# Design review: an antibody Fv against nitrate reductase

The target is nitrate reductase from a Rhodospirillaceae bacterium, possibly a single domain of it.

Target sequence: MFSNPKKQNADHTNRVKALVRDIWGIDEGVVIMVSELKCYEDGCPELETVVVLMDEGAQPKTIKINKCLSEIDVKTISSHCPA

Starting Fv, numbered sequentially along each chain: VH: EVKLHQSGAELVNPGASVKISCKAPGYSLYFGAIEWVKQRPGHGLEWIGEIHLSSGRTNYNEKFKDKATFTADTSSNTAYMQLSSLTSDDSAVYYCAKNNLAYWGQGTTVTVSS VL: DIELTQSPSSMYASLGERVTITCKASQDIDEKLNWFQQKPGKSPKTLIYHAEVLKDGVPSRFSGSGSGQDYSLIISSLEFEDMGIYYCLQYEELPRTFGGGTKLELK

The predicted pose of the binder on its target:
Amino acid sequence: MFSNPKKQNADHTNRVKALVRDIWGIDEGVVIMVSELKCYEDGCPELETVVVLMDEGAQPKTIKINKCLSEIDVKTISSHCPA
Amino acid sequence: EVKLHQSGAELVNPGASVKISCKAPGYSLYFGAIEWVKQRPGHGLEWIGEIHLSSGRTNYNEKFKDKATFTADTSSNTAYMQLSSLTSDDSAVYYCAKNNLAYWGQGTTVTVSS
Amino acid sequence: DIELTQSPSSMYASLGERVTITCKASQDIDEKLNWFQQKPGKSPKTLIYHAEVLKDGVPSRFSGSGSGQDYSLIISSLEFEDMGIYYCLQYEELPRTFGGGTKLELK
Repeated sequence: MFSNPKKQNADHTNRVKALVRDIWGIDEGVVIMVSELKCYEDGCPELETVVVLMDEGAQPKTIKINKCLSEIDVKTISSHCPA
Repeated sequence: EVKLHQSGAELVNPGASVKISCKAPGYSLYFGAIEWVKQRPGHGLEWIGEIHLSSGRTNYNEKFKDKATFTADTSSNTAYMQLSSLTSDDSAVYYCAKNNLAYWGQGTTVTVSS
Repeated sequence: DIELTQSPSSMYASLGERVTITCKASQDIDEKLNWFQQKPGKSPKTLIYHAEVLKDGVPSRFSGSGSGQDYSLIISSLEFEDMGIYYCLQYEELPRTFGGGTKLELK
């Protein structure tokens, strides 16, 4: 019925992690962190998603996506393949 | 755009081995897998397998597990495929690819002389 | 292994014609299917991700559809540069497998 905002973001976070792992082919031992950040500086309600790939002994890789979590889909992840 | 660059064409004798390299200048291959694909003239595409640079973990298509060996050097950002005991059936174009075959190298032609 | 059966294996079509290429999987692959185009002497080029997602830079006359075991690539109005060989690929499980290809030639 009513969505809990924290549960809804957790569900989207897990969905985006699964997309990233599947589409970018990320090994199961690599940790994927997904966060949604707010725009604080220009009064804009713009949200962005940050994906961080982490493995012990390696420098983390950060990918920023200029969309909120709920807007992330297969096309979004496919077009943001890390460089 | 990810740009995968492969080593050049090879002309080799039957029974020999060949090692093909795959790298991406300016793009780290550490996260994710490099995949290898075979294409013979008049035949389709065959997935040979993959290697994850982060762990060295490999997955081989059973058809190729006695033919191909994957290695990687994370310090040089390079993946390798070695093909052994070459026969005329191994004459093909070999591709490296990434992200479930979304990005492809230019291909490496291997010709096994008869 | 998941088998992909492409149909037709080859075809002739006229400029402006609507072309449909099919790919049938031996089991449900949950839309984890990509479409590629390969022109003579070149490496494959991805057209469609995840059954229906058009890759940036690919002309909008290309589209993909399907679910479960049945997938299609559609060219709404054939152009000269669309000649080549088309492949499907499943990534639901290992080993990754390709369809046998569809050679598209101008009539």

Every structure and binding outcome described here is a computational prediction, not a measurement.

## Round 1: light-chain Y49N + L54T

Light-chain framework residue Y49 rests against target S78, while L54 in CDR-L2 has no lasting target contact. Following Y49N + L54T, the complex shows essentially unchanged predicted binding, and the starting design remains the current lead.

N49 only grazes target S78, and T54 stays uninvolved. The tyrosine ring appears to contribute little here.

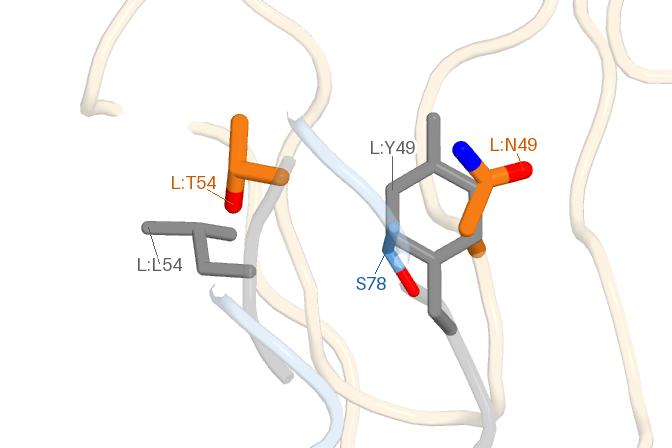
Light-chain Y49N + L54T near target S78, with old side chains in gray, new ones in orange and target residues in blue. In every panel, a dashed line is a polar contact in that particular model; the text follows the consensus of the predictions, so the two can differ.

## Round 2: heavy-chain A33K

Heavy-chain A33, in CDR-H1, just reaches target G25. With A33K, predicted binding gets better, and the variant becomes the current lead.

K33 lies more fully against target G25, although light-chain K32 loses its salt bridge to target D22. The longer side chain may cover this target loop better, but the contacts do not settle the cause.

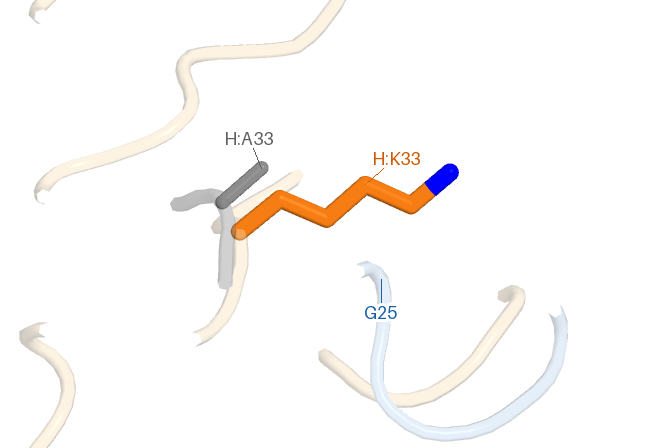
Heavy-chain A33K beside target G25.

## Round 3: heavy-chain H52G

Heavy-chain H52, in CDR-H2, sits against target D27. The H52G variant is predicted to bind more avidly than the current lead and replaces it.

G52 hardly contacts target D27, and the pose shifts. Heavy-chain Y27 gains hydrogen bonds to the backbone of target W24 and G25, while heavy-chain Y30 moves from target D55 and A58 to K61. Removing the ring probably gives the loops room to settle differently.

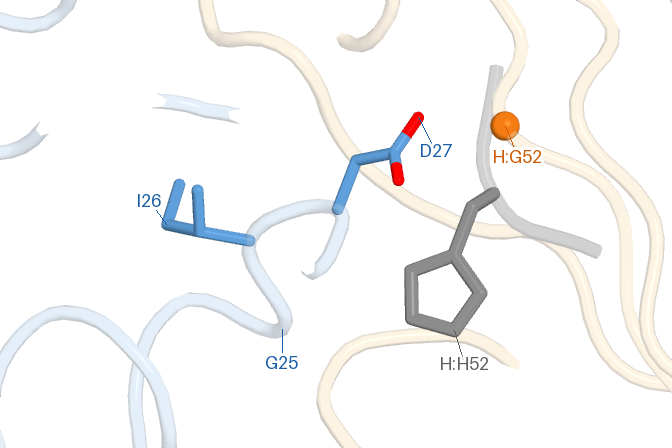
Heavy-chain H52G with target G25, I26 and D27.

## Round 4: heavy-chain Y30S + S54D

Heavy-chain Y30, in CDR-H1, now contacts target L53, K61, I63 and P82, and S54 in CDR-H2 brushes target A58. Predicted affinity for Y30S + S54D goes down sharply, so the pair is dropped.

Neither new residue holds a contact, and heavy-chain Y27 loses its recently gained hydrogen bonds. Lost aromatic packing and a new carboxylate near an acidic surface are both plausible causes.

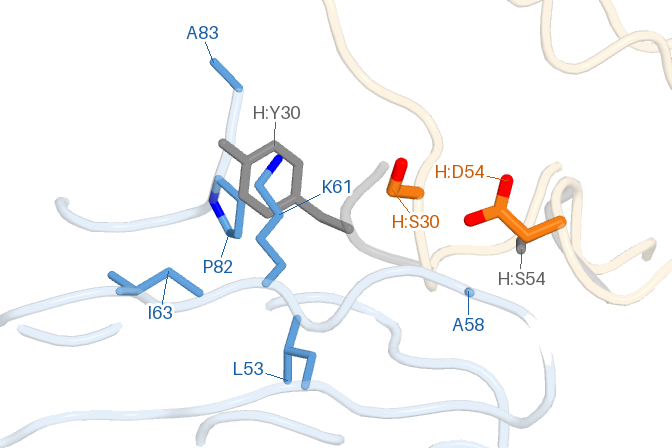
Heavy-chain Y30S + S54D with target L53, A58, K61, I63 and P82.

## Round 5: heavy-chain G32F + A102Q

Heavy-chain G32, in CDR-H1, skims target G25, and A102 in CDR-H3 has no stable partner. With G32F + A102Q, the binder is expected to bind more strongly, and both mutations join the current lead.

F32 nestles against target W24, I26, C81 and P82, and Q102 hydrogen-bonds to the backbone of target I23. Heavy-chain Y30 returns to target D55 and A58. Covering a nonpolar patch and satisfying a backbone group could each help, and this round cannot separate them.

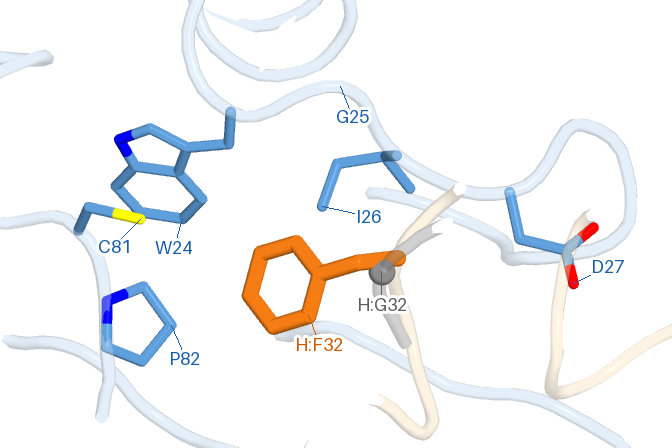
Heavy-chain G32F among target W24, I26, C81 and P82.

## Round 6: heavy-chain Y30K + F32I

Heavy-chain Y30 hydrogen-bonds to target D55 and leans on A58, while heavy-chain F32 covers the patch around target W24. Following Y30K + F32I, the modelled complex shows impaired binding, and the current lead stands.

Both replacements make only glancing contacts, and K30 forms no salt bridge with target D55. Neither seems able to supply the broad surface of an aromatic ring.

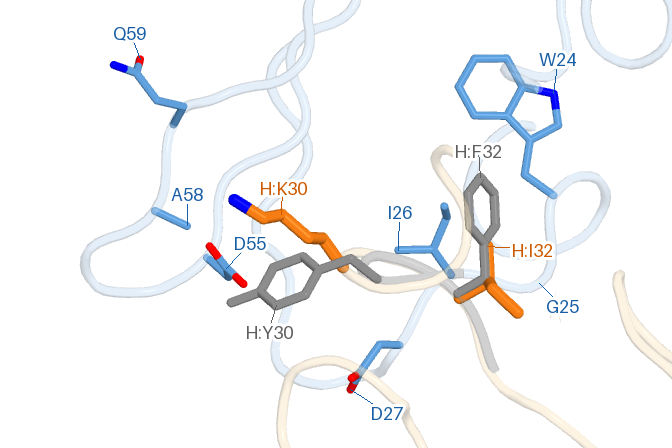
Heavy-chain Y30K + F32I with target W24, I26, D55 and A58.

## Round 7: heavy-chain N100R + light-chain H50I

Heavy-chain N100, in CDR-H3, hydrogen-bonds to the backbone of target D22, and light-chain H50, in CDR-L2, touches target V74. When it comes to this pair, predicted binding gets worse, and neither is kept.

R100 retains the bond and adds a salt bridge to target D22, and I50 still meets target V74. However, heavy-chain F32 loses its packing against target W24 and C81, which may outweigh the added charge pairing.

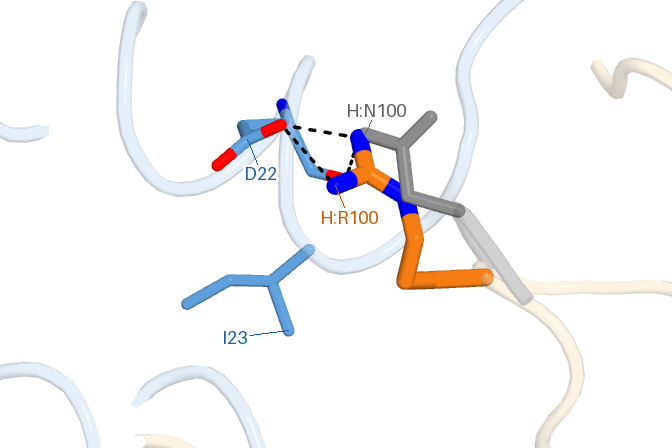
Heavy-chain N100R beside target D22 and I23.

## Round 8: heavy-chain F32Y + G52K

Heavy-chain F32 contacts target W24, I26, C81 and P82, while heavy-chain G52 scarcely meets target D27. The F32Y + G52K variant is predicted to bind far less avidly than the current lead and is set aside.

Y32 keeps most of the packing, and K52 forms salt bridges with target D27 and D55. Yet heavy-chain Y30 loses its hydrogen bond to target D55, and heavy-chain F31 its backbone bond to target D27. The lysine may be displacing established interactions.

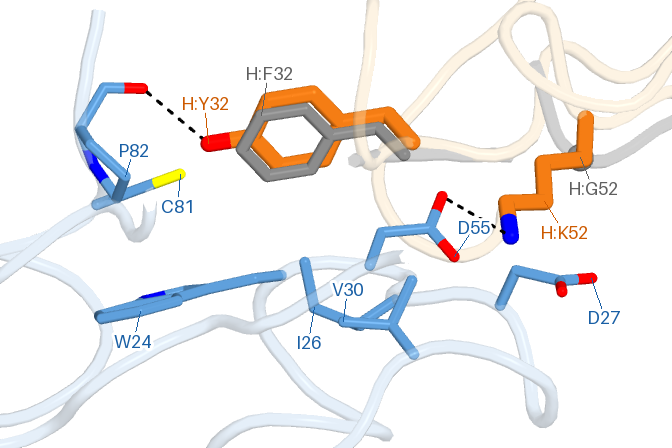
Heavy-chain F32Y + G52K with target W24, D27, D55 and P82.

## Round 9: heavy-chain Y30N + light-chain K55Y

Heavy-chain Y30 engages target D55 and A58, and light-chain K55, in CDR-L2, grazes target S78. Predicted affinity for the double variant goes down, leaving the current lead in place.

N30 makes only faint contacts, Y55 makes no consistent ones, and heavy-chain F32 slips from target W24 and C81. A smaller residue at position 30 may loosen CDR-H1, though the light-chain mutation could contribute.

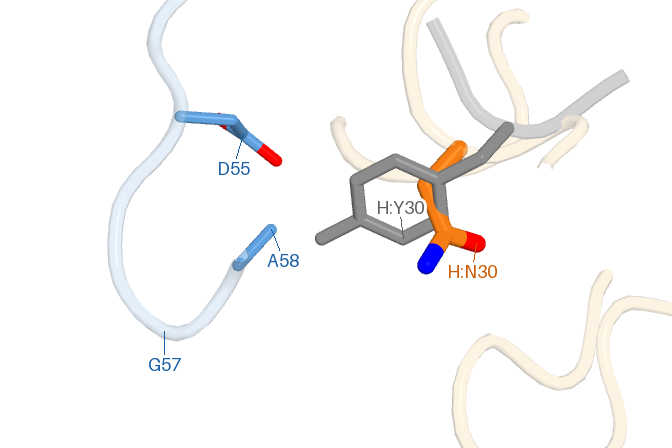
Heavy-chain Y30N near target D55, G57 and A58.

## Round 10: heavy-chain F31N + light-chain D56Y

Heavy-chain F31, in CDR-H1, lies against target V30, L53, M54 and K61 and shares a backbone hydrogen bond with target D27. Light-chain D56, in CDR-L2, brushes target K75. With both mutations, the binder is expected to bind much less strongly, so neither advances.

N31 keeps the backbone bond and adds hydrogen bonds to target D55 and K61, but of its packing partners only L53 remains. Y56 has no persistent contact. Polar bonds seem a poor substitute for the ring's nonpolar surface.

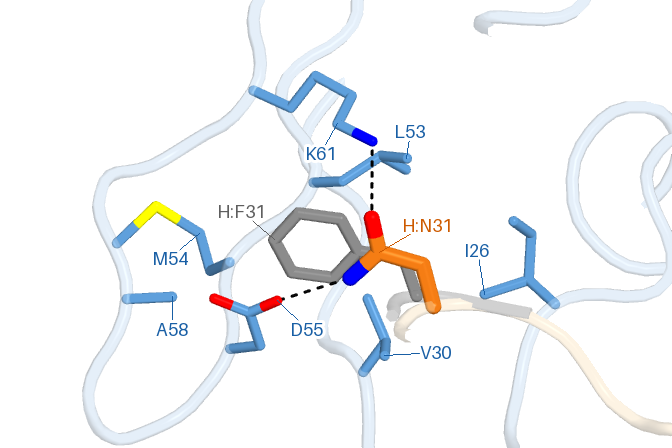
Heavy-chain F31N with target V30, L53, M54, D55 and K61.

## Round 11: heavy-chain F31G

This mutation removes the heavy-chain F31 ring from target V30, L53, M54 and K61. Following F31G, the complex shows severely impaired predicted binding, and F31 stays.

G31 preserves the backbone bond to target D27 but none of the packing, and heavy-chain Y30 loses its bond to target D55. As a lone mutation, it points to the F31 side chain as a hydrophobic anchor, although glycine's flexibility may add to the cost.

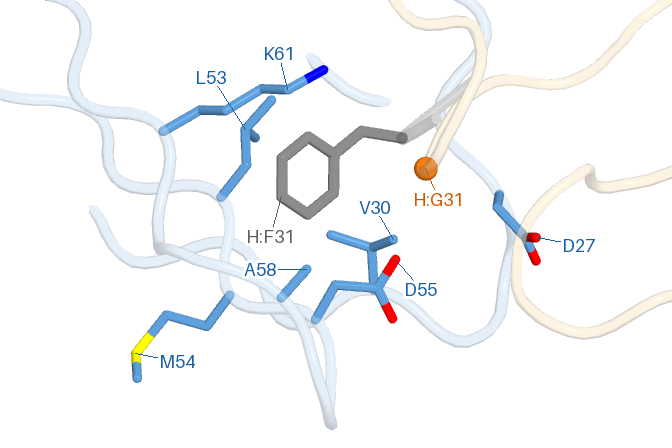
Heavy-chain F31G with target D27, V30, L53, M54 and K61.

## Round 12: heavy-chain F32S

Heavy-chain F32 spans target W24, I26, C81 and P82. With F32S, modelled binding gets worse, and the current lead is retained.

S32 only skims target G25 and D27. Heavy-chain Y27 picks up contacts with target P82, apparently too little to compensate. A small polar residue probably leaves the nonpolar patch poorly covered.

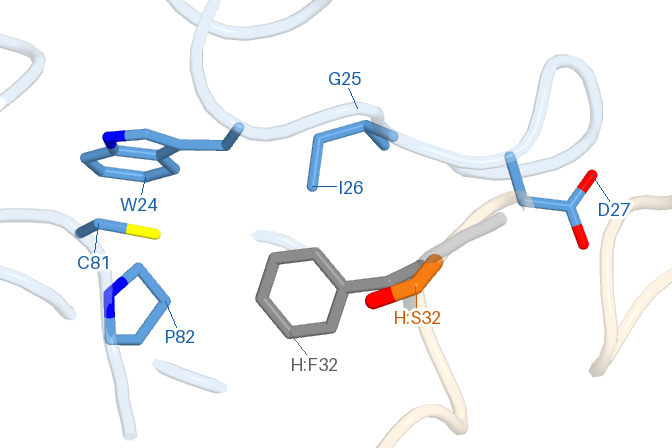
Heavy-chain F32S with target W24, I26, C81 and P82.

## Round 13: light-chain Y49Q

Light-chain Y49 now contacts target V74 and S78, hydrogen-bonding to the latter. The Y49Q variant is predicted to bind about as well as the current lead and is not adopted.

Q49 keeps the bond to target S78 and reaches target I23, while several CDR-H3 contacts rearrange. As in round 1, a polar amide seems an adequate replacement for this ring.

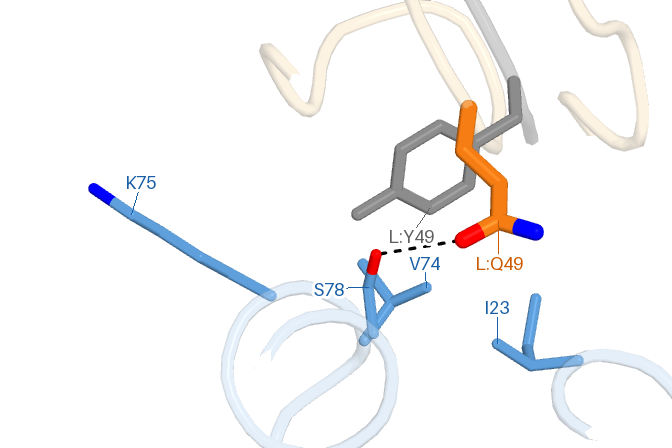
Light-chain Y49Q with target I23, V74 and S78.

## Round 14: heavy-chain K33T

Heavy-chain K33 runs along target G25, I26 and D27, with a backbone-to-backbone hydrogen bond to G25. Predicted affinity for K33T stays about the same, so K33 remains.

T33 keeps only the backbone bond. Lysine's charge and reach therefore look dispensable in the current lead, and its packing is at best a partial explanation of round 2.

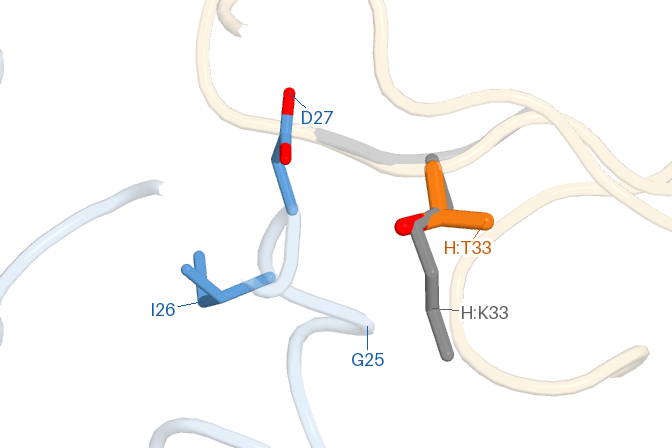
Heavy-chain K33T along target G25, I26 and D27.

## Round 15: heavy-chain R57L

Heavy-chain R57, in CDR-H2, rests against target E28. Given R57L, the binder is expected to bind about as strongly, and the current lead is unchanged.

L57 maintains that contact, though heavy-chain S54 loses its packing against target D27. The arginine has no salt bridge to the target in this lead, which may explain why its charge can go.

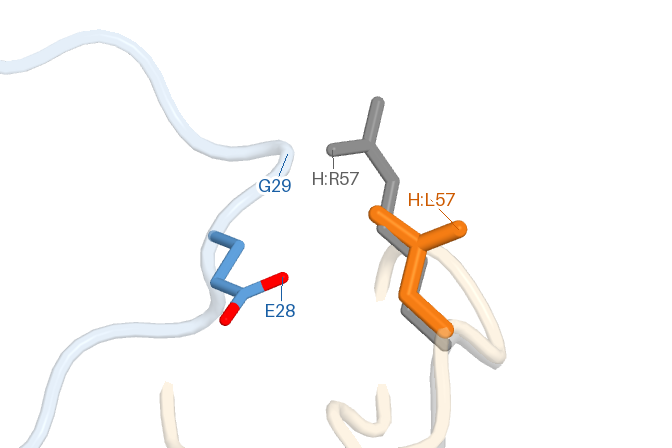
Heavy-chain R57L beside target E28 and G29.

## Round 16: heavy-chain F32I + N99Y

Heavy-chain F32 and CDR-H3 residue N99 both touch target W24, and N99 also hydrogen-bonds to the backbone of target I23. Following F32I + N99Y, the complex shows weaker predicted binding, and the pair is discarded.

Y99 meets target W24 and C81 but lacks the hydrogen bond, and I32 again makes only marginal contact. A ring supplied from CDR-H3 apparently does not replace the one at position 32.

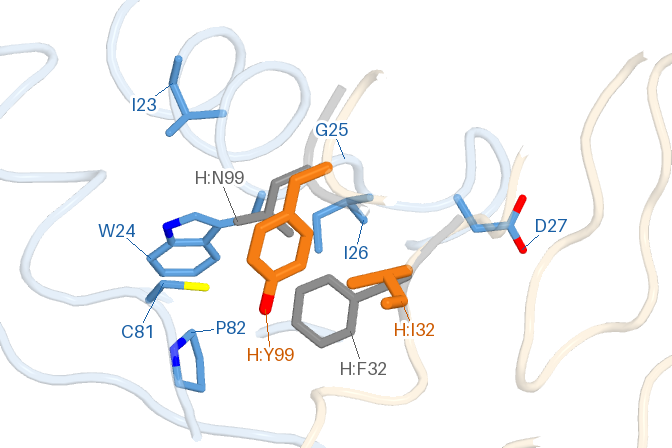
Heavy-chain F32I + N99Y with target I23, W24, I26 and C81.

## Round 17: heavy-chain F31V + light-chain Y91K

Heavy-chain F31 covers target V30, L53, M54 and K61, and light-chain Y91, in CDR-L3, lightly touches target D22 and I23. For this pair, computed binding gets much worse, and the current lead holds.

V31 keeps the backbone bond, but its packing shrinks to target V30, and K91 finds no stable partner. Hydrophobicity without sufficient size seems inadequate at position 31, although Y91K may share the blame.

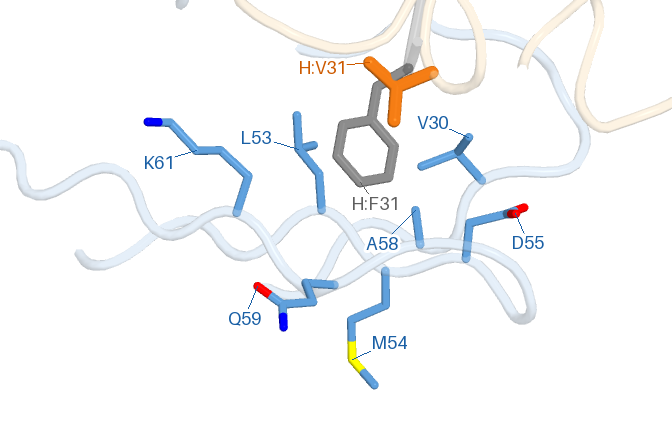
Heavy-chain F31V with target V30, L53, M54 and K61.

## Round 18: heavy-chain F32Y

Heavy-chain F32 sits on target W24, I26, C81 and P82. The F32Y variant is predicted to bind about as well as the current lead, which keeps F32.

Y32 contacts the first three and hydrogen-bonds to the backbone of target P82, so either ring appears to fit. This implicates G52K in the large loss of round 8, alone or in combination with the tyrosine.

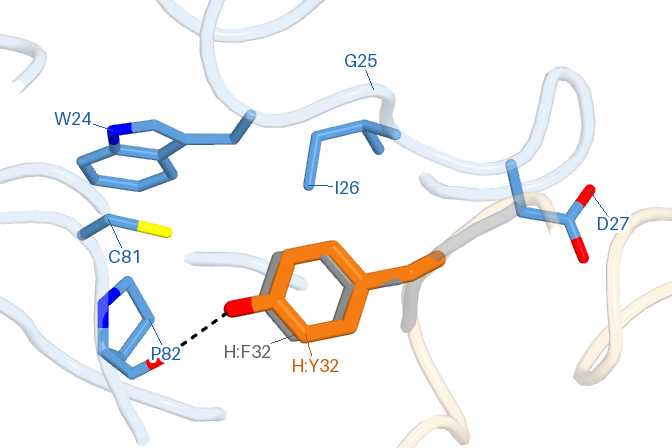
Heavy-chain F32Y among target W24, I26, C81 and P82.

## The final design and what the target wants

The best design is the round 5 lead, carrying heavy-chain G32F + A33K + H52G + A102Q. It is predicted to bind far better than the starting Fv, and its interface is modelled with confidence.

Final sequence: VH: EVKLHQSGAELVNPGASVKISCKAPGYSLYFFKIEWVKQRPGHGLEWIGEIGLSSGRTNYNEKFKDKATFTADTSSNTAYMQLSSLTSDDSAVYYCAKNNLQYWGQGTTVTVSS VL: DIELTQSPSSMYASLGERVTITCKASQDIDEKLNWFQQKPGKSPKTLIYHAEVLKDGVPSRFSGSGSGQDYSLIISSLEFEDMGIYYCLQYEELPRTFGGGTKLELK

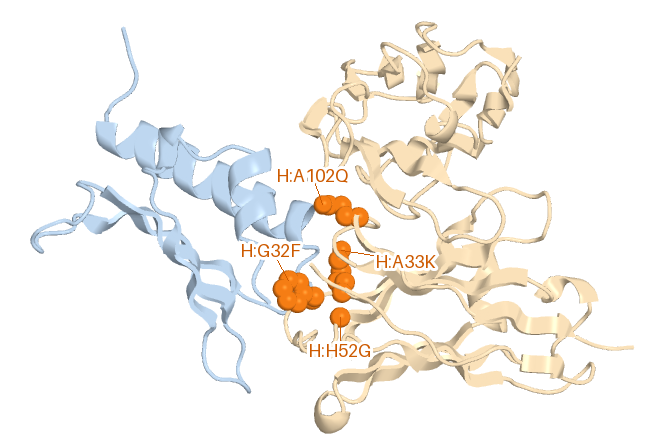
The whole final complex, with the target in pale blue, the binder in pale orange and side chains that differ from the start as orange spheres.

The predictions favor an aromatic heavy-chain CDR-H1. Position 31 wants phenylalanine against target V30, L53, M54 and K61, and position 32 wants phenylalanine or tyrosine against target W24, I26, C81 and P82. Heavy-chain Y30 is also worth keeping, although its unfavorable replacements all come paired with another mutation.

Around these rings, the models favor glycine at heavy-chain position 52, beside CDR-H2 residues 53 to 55, whose backbone hydrogen-bonds to target D27. Heavy-chain N99, N100 and Q102 offer amides to the backbone of target D22 and I23, though their individual contributions are untested. There is more latitude elsewhere: heavy-chain K33T, heavy-chain R57L and light-chain Y49Q each leave predicted binding about the same.

The predictions argue against shrinking the CDR-H1 rings or putting bulk back at heavy-chain position 52. They also discourage adding salt bridges or hydrogen bonds at the expense of the CDR-H1 ring packing or that loop's backbone pairing with the target.